Q: The target is a (2Fe-2S) ferredoxin domain-containing protein from Pontibacter: MSKSFNTPDKVIYVCTGSKCKKKGGKDLGKMFRGMIKELGLKGQVEVVKTDCTDRCDYAPVICMQPDNFWVAQTDEAKAKEAFETHVLRATPKEEPR

The starting binder is a nanobody: QVQLVESGGGVVQPGRSLRLSCAASGFTSGLAYMGWYRQAPGKQRELVARIFIFSGRTNYADSVKGRFTISRDNSKNTMYLQMNSLKPEDTAVYYCAAREISTSDNAKEYWGQGTQVTVSS

Folding the sequences together gives this model.
């Protein structure tokens, strides 16, 4: 019998390589997991910690998948905006003409 | 069933204030954002203000920045738009809108029936 596991709709990669960790990558991960819990999105959205992504001068770095949207020098405001846009798809639809 | 009910519209003189309210009910999942849009005769509907429910982040149209403030009651699914220093250009039907929380592009967006705001001397 084959094994299966839950696959989320969205994944947030948070770099925790040494330079990103020093610049707050761990705190970003905690923030995203808190948002996921509060919004009832466990199992649909997951945070995955990554090792160094070779973007040290841009730390801290995150990536929103499947959109493949990368954020450099991520602070709380940028992180929340990326989450709302790329995880929650909170872009208003235009009215039909 | 989901409902958005606006109130607080009316006729006022330029320079005066109004506060719009939008009460949301019937949602089984939470909301990602609520917002106010307006449509003047012969113009397309435009965003006025939006508030993201979880983060509290707000967006405003440039034409209302510094004059209008969107807010939400922490204990209720009620959103407000405080409109100060009203101008004739603010005359429009104002609509409440809300979007459900979802990871999908197909998340439902709901609209109220609108409330008229008229600013004239």
């Amino acid at each position: 019998m084959s094994k299966s596991f839950n696959t989320p709709d969205k994944v947030i990669y948070v770099c925790t390589g040494s330079k990103c960790k020093k610049k707050g990558g761990k705190d970003l991960g905690k923030m995203f997991r808190g948002m996921i819990k509060e919004l009832g999105l466990k199992g649909q959205v997951e945070v995955v910690k990554t090792d160094c992504t070779d973007r040290c001068d841009y730390a801290p770095v995150i990536c929103m998948q499947p959109d493949n949207f990368w954020v450099a020098q991520t602070d709380e405001a940028k992180a929340k905006e990326a989450f709302e846009t790329h995880v929650l798809r909170a872009t208003p639809k235009e009215e039909p003409r | 069933q989901v409902q958005l009910v606006e109130s607080g519209g009316g006729v006022v003189q330029p320079g005066r204030s109004l506060r719009l309210s939008c009460a949301a009910s019937g949602f089984t999942s939470g909301l990602a954002y609520m917002g106010w849009y307006r449509q003047a005769p012969g113009k397309q509907r435009e965003l006025v203000a939006r508030i993201f429910i979880f983060s509290g982040r707000t967006n405003y149209a440039d034409s209302v920045k510094g004059r209008f403030t969107i807010s939400r009651d922490n204990s209720k699914n009620t959103m407000y738009l405080q409109m100060n220093s009203l101008k004739p250009e603010d005359t429009a039907v104002y609509y409440c809108a809300a979007r459900e929380i979802s990871t999908s592009d197909n998340a439902k967006e709901y609209w109220g029936q609108g409330t008229q705001v008229t600013v004239s001397s």

Where do they meet?

A: Structures and binding outcomes here are computed, not measured. Numbering is sequential along each chain, with no antibody scheme. The binder's CDR loops cover the target's helical Met35, Leu39 and Glu84, and loops around its Asp9 and Arg89.

Q: Binder Thr103, in CDR3, hydrogen-bonds to target Asp9 and rests against Lys10. Is binding preserved, improved or reduced following T103V?

A: Preserved, by prediction, so the start remains the incumbent, the best design so far. Valine cannot be placed reliably, but the tie suggests that threonine's hydroxyl is dispensable.

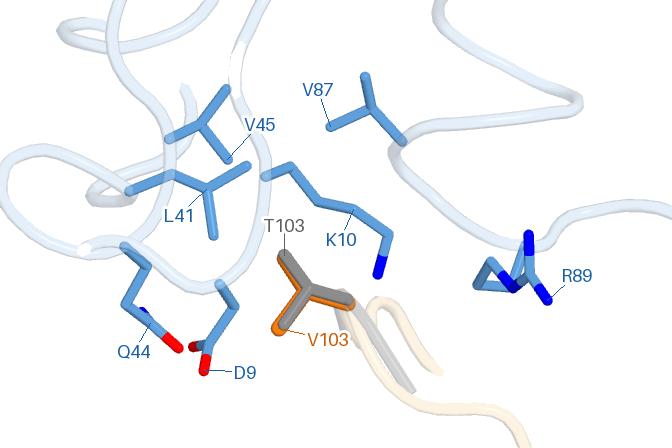
T103V near target Asp9 and Lys10, with the old side chain gray, the new one orange and target residues blue. Here and below, any dashes link polar atoms that lie close in one sampled model; the text counts only contacts that most of the models share.

Q: Binder Phe54, in CDR2, lies against target Met35, Glu38 and Leu39. How does F54L compare with the incumbent?

A: It is predicted to bind better and becomes the incumbent. Leucine contacts target Met35, Phe83 and Glu84, with a backbone hydrogen bond to Glu84, while binder Ile101 gains target Leu88. The smaller side chain probably settles better between the helices.

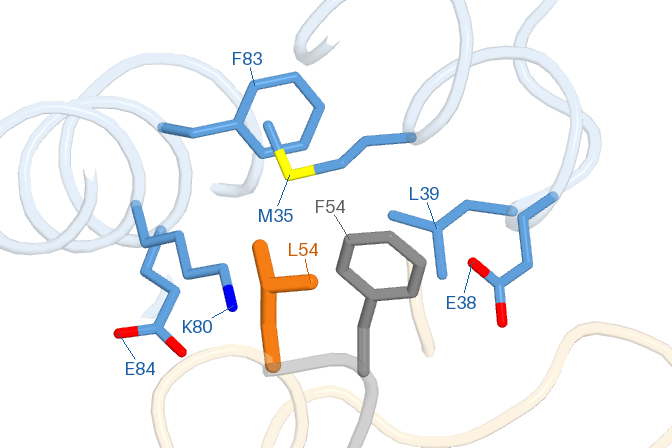
F54L among target Met35, Leu39, Phe83 and Glu84.

Q: Binder Phe52, also in CDR2, touches target Glu84, Ala90 and Pro92. What is the expected outcome of F52Y?

A: Probably diminished binding. Tyrosine keeps the first two contacts but loses Pro92, perhaps because accommodating its hydroxyl shifts the ring.

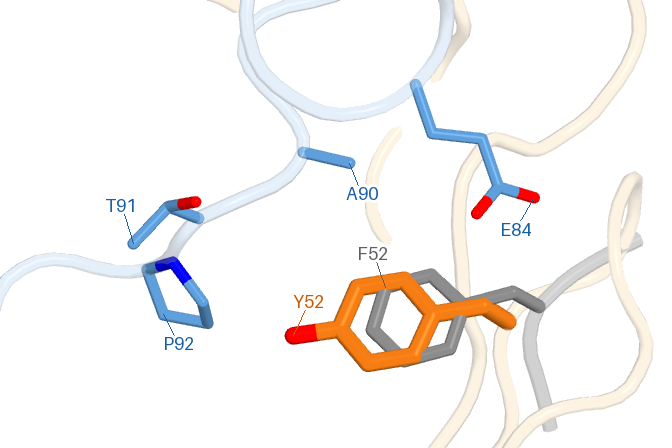
F52Y beside target Glu84, Ala90 and Pro92.

Q: Binder Asp105, in CDR3, forms a salt bridge with target Arg89 and a backbone hydrogen bond with Lys93. Does the D105Q variant bind more tightly than the incumbent?

A: No, less tightly in the model. Glutamine still leans on target Arg89 but makes neither bond, suggesting that the negative charge matters.

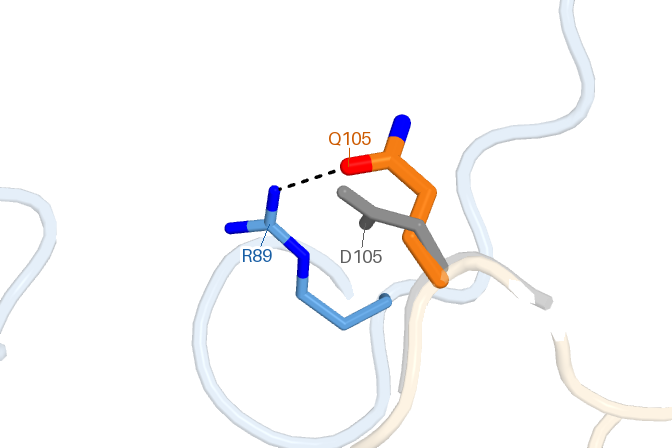
D105Q next to target Arg89.

Q: R99Q+D105I replaces that aspartate and binder Arg99, which hydrogen-bonds from CDR3 to the backbone of target Arg89. Claim: this variant and the incumbent bind about equally. True or false?

A: False; it is predicted to bind far worse. No reliable pose emerges. Losing both polar links to target Arg89 may be responsible, but neither mutation can be singled out.

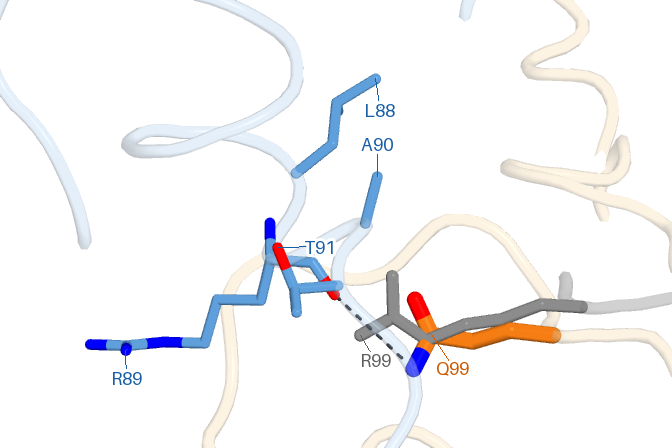
R99Q near target Leu88, Arg89 and Ala90.

Q: Binder Ala32, in CDR1, only grazes target Ala90. Does A32W preserve, improve or reduce binding?

A: It sharply reduces predicted binding. The arrangement is uncertain, though there may be no room for tryptophan's large ring.

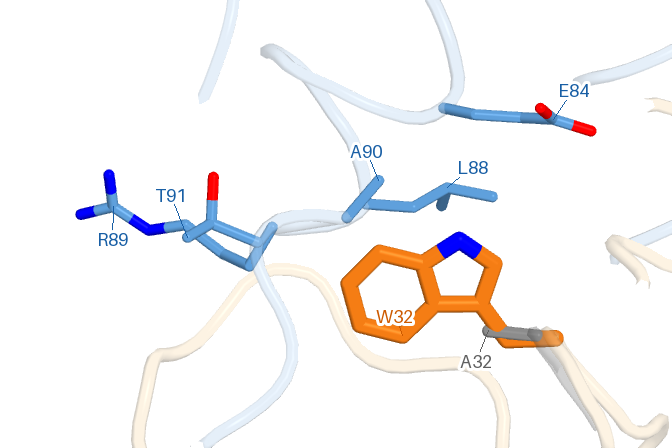
A32W near target Glu84, Leu88 and Ala90.

Q: Binder Ser55, in CDR2, holds target Glu84 through backbone and side-chain hydrogen bonds. How does S55K compare with the incumbent?

A: Its modelled binding is far worse, with no dependable pose. Although lysine complements glutamate's charge, it is probably too long to reproduce serine's close bonding.

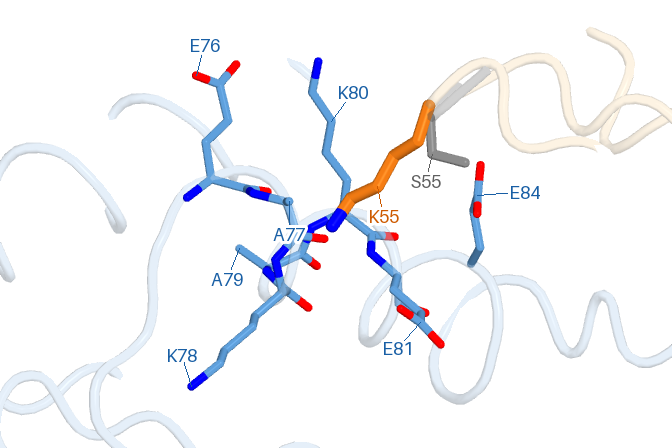
S55K, laid onto the incumbent's pose, near target Lys80, Glu81 and Glu84.

Q: What is expected when S55P replaces that same partner of target Glu84?

A: Probably greatly diminished binding. The geometry is unresolved, but proline has neither a hydroxyl nor a backbone NH, so it likely forfeits both bonds.

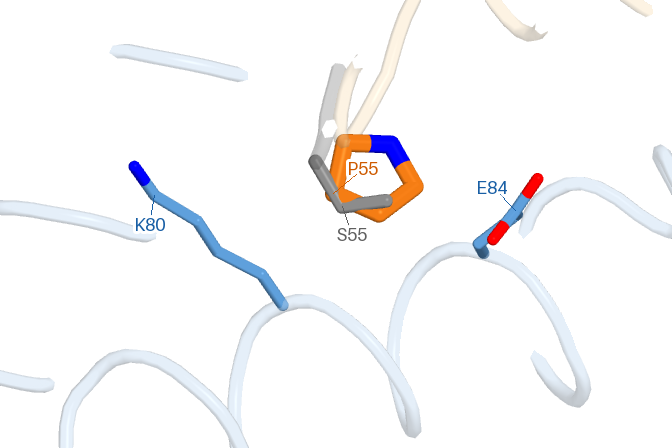
S55P beside target Lys80 and Glu84.

Q: R99L replaces the binder arginine that bonds to target Arg89's backbone. Does this variant bind more tightly than the incumbent?

A: No, less tightly, by prediction. Leucine only brushes target Arg89, Ala90 and Lys93. Binder Arg45 picks up target Pro96, while binder Phe52 loses target Glu84. The missing hydrogen bond is a plausible cause.

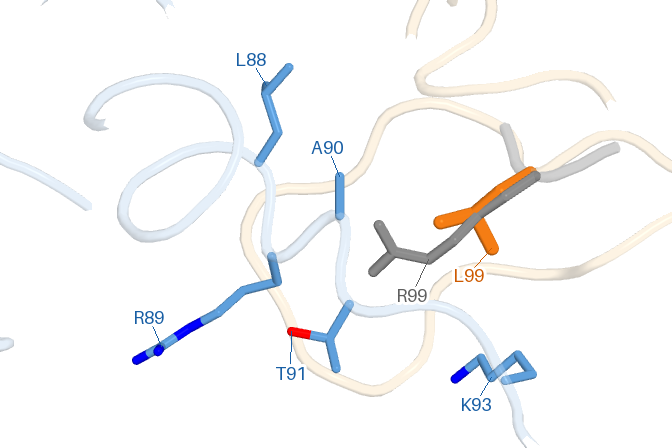
R99L near target Arg89, Ala90 and Lys93.

Q: S55H+T103L changes the binder's serine at target Glu84 and its threonine at target Asp9 and Lys10. Claim: binding about equals the incumbent's. True or false?

A: False; computed binding is far worse, and no trustworthy pose results. The other Ser55 variants make histidine a suspect, but leucine's share is unknown.

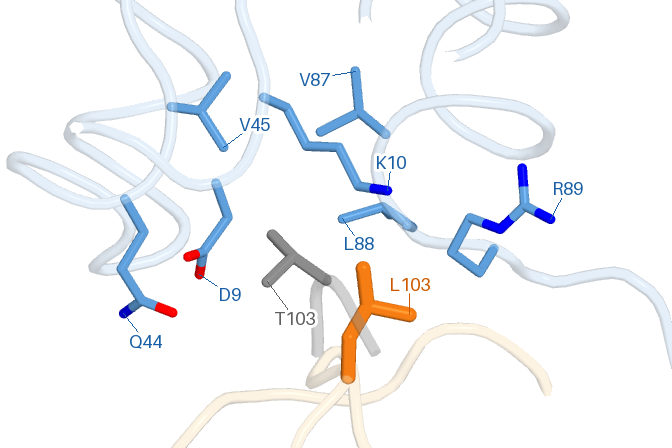
T103L, laid onto the incumbent's pose, near target Asp9 and Lys10.

Q: F52S removes the binder ring touching target Glu84, Ala90 and Pro92. Is binding preserved, improved or reduced?

A: Greatly reduced in the prediction. The new contacts are uncertain, but serine is presumably too small to cover that surface.

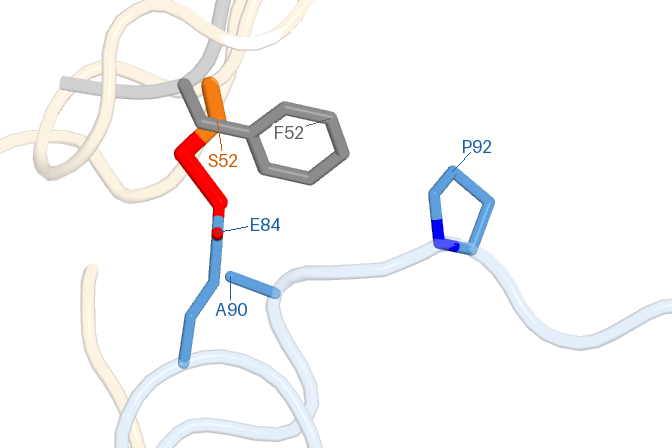
F52S beside target Glu84, Ala90 and Pro92.

Q: Binder Arg57, in CDR2, lies against target Glu81 and forms a salt bridge with Glu84. How does R57H compare with the incumbent?

A: It is predicted to bind worse. Its placement is unclear, but a shorter, mostly neutral histidine probably suits this acidic patch less well.

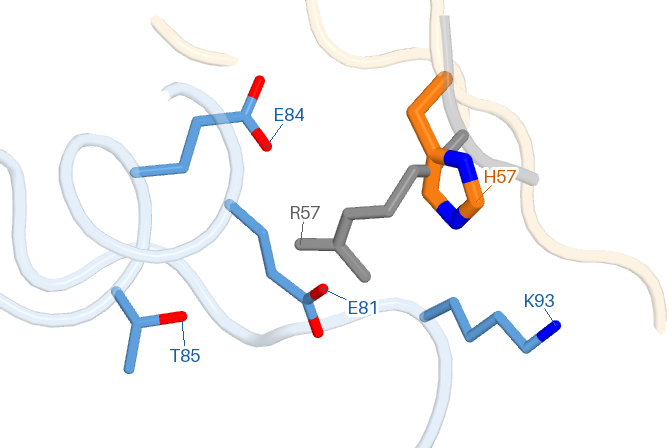
R57H near target Glu81, Glu84 and Thr85.

Q: S29F+F52S changes binder Ser29, which skims target Leu39 from CDR1, and the ring over target Glu84, Ala90 and Pro92. What is the expected outcome?

A: Probably much weaker binding, with no settled pose. F52S alone suffices for a large predicted loss, and S29F does not rescue it.

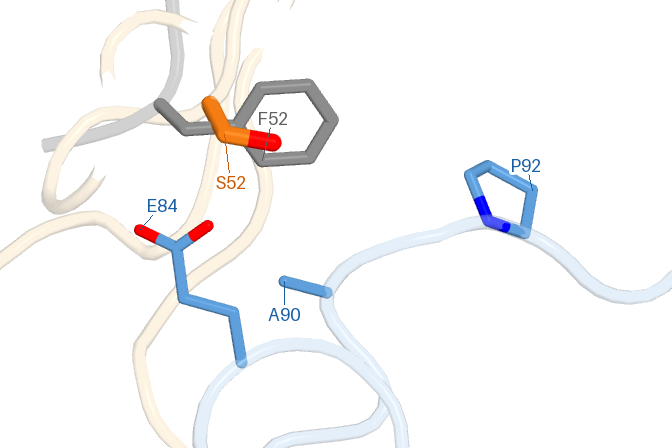
F52S in the double variant, with target Glu84, Ala90 and Pro92.

Q: Binder Ser102, in CDR3, lightly touches target Val87, Leu88 and Arg89. Does S102D bind more tightly than the incumbent?

A: No, less tightly in the model. Aspartate only grazes target Leu88 and Arg89. Binder Thr103 trades packing against target Lys10 for a backbone hydrogen bond to it and packing against Asp9 and Leu41, while binder Phe52 loses target Pro92. These mixed changes offer no clear explanation.

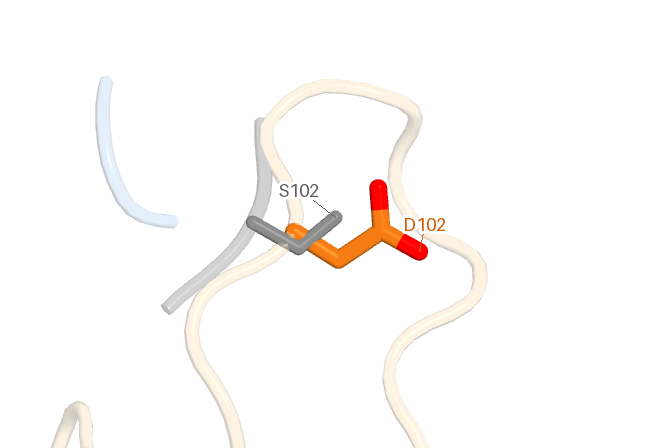
S102D, with no target residue close enough to draw.

Q: Binder Leu54 contacts target Met35, Phe83 and Glu84. Claim: L54M and the incumbent bind about equally. True or false?

A: False; it is predicted to bind worse. Methionine keeps target Met35 and Glu84, including the backbone bond, but exchanges Phe83 for Leu39. Phenylalanine also misses target Phe83, so leucine's branched shape may fit best.

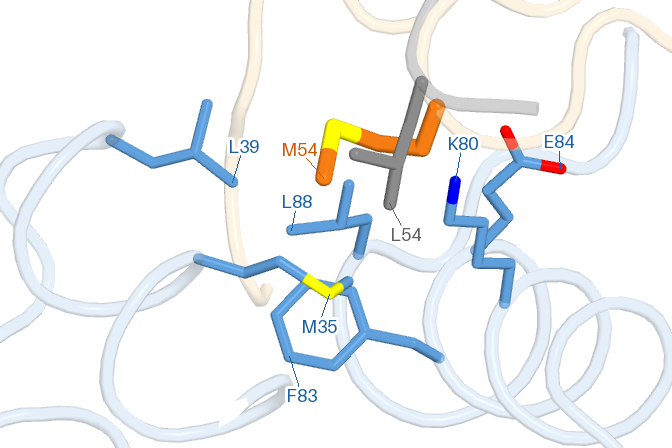
L54M among target Met35, Leu39, Phe83 and Glu84.

Q: F52Q puts an amide where the binder's ring meets target Glu84, Ala90 and Pro92. Is binding preserved, improved or reduced?

A: Reduced, as computed. Glutamine touches only target Glu84, and binder Leu54 loses its backbone bond to that residue. Spanning helix and loop seems to need a ring.

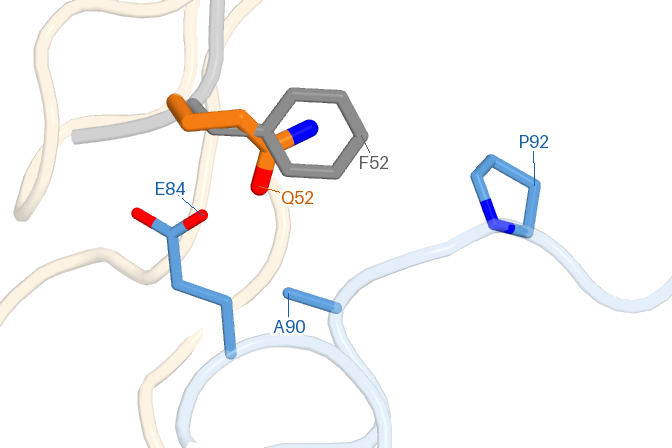
F52Q beside target Glu84, Ala90 and Pro92.

Q: F52Y+E109I changes that same ring and binder Glu109, in CDR3, which just reaches target Lys93. How does this variant compare with the incumbent?

A: It is predicted to bind far better and becomes the incumbent. Tyrosine contacts target Glu84 and Ala90 and hydrogen-bonds to Ala90's backbone, while isoleucine rests on target Pro96. Target Glu95 gains a hydrogen bond with binder Tyr37, packing with binder Leu47 and a salt bridge with binder Arg50.

Since F52Y alone fares worse, E109I makes the difference alongside tyrosine, though it is untested by itself. Removing its negative charge may let target Glu95 approach the framework.

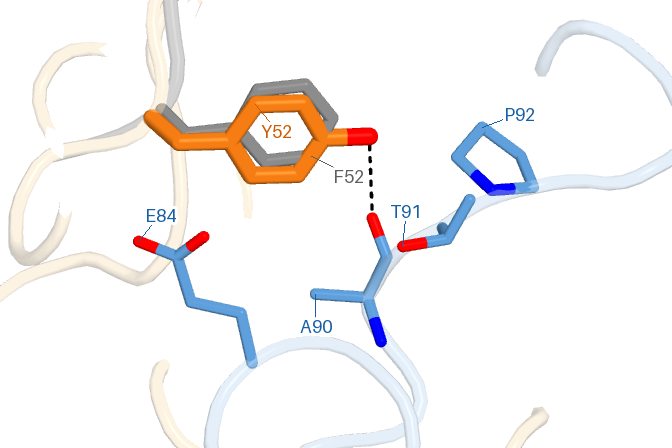
F52Y in the double variant, with target Glu84, Ala90 and Pro92.

Q: Which design is best overall?

A: F52Y+F54L+E109I, predicted to bind far better than the start, with moderate confidence in its interface: QVQLVESGGGVVQPGRSLRLSCAASGFTSGLAYMGWYRQAPGKQRELVARIYILSGRTNYADSVKGRFTISRDNSKNTMYLQMNSLKPEDTAVYYCAAREISTSDNAKIYWGQGTQVTVSS

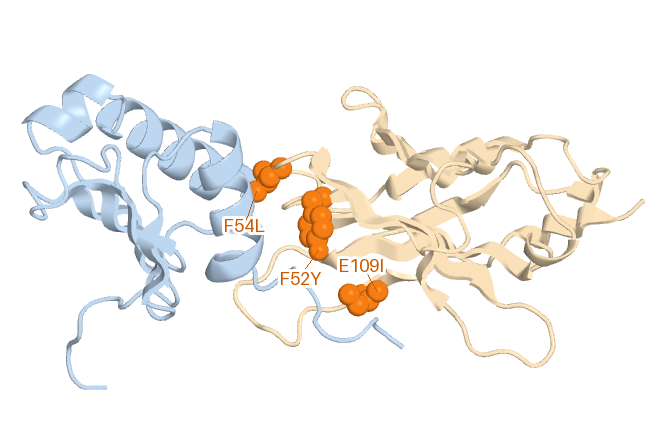
The final complex, target pale blue and binder pale orange, with side chains differing from the start as orange spheres.

Q: What does this target want from a binder?

A: The predictions favor a CDR2 built around target Glu84: an aromatic ring at 52, leucine at 54, a small hydrogen-bonding serine at 55 and a positive arginine at 57. In CDR3, they favor Arg99 for the backbone of target Arg89 and Asp105 for its charge. Hydrophobic Ile109, paired with Tyr52, suits an interface extending to target Glu95 and Pro96.

Binder position 103 tolerates valine. The predictions disfavor bulk at 32, aspartate at 102, losing the ring at 52, introducing Tyr52 alone, replacing Ser55, and neutralizing 57, 99 or 105.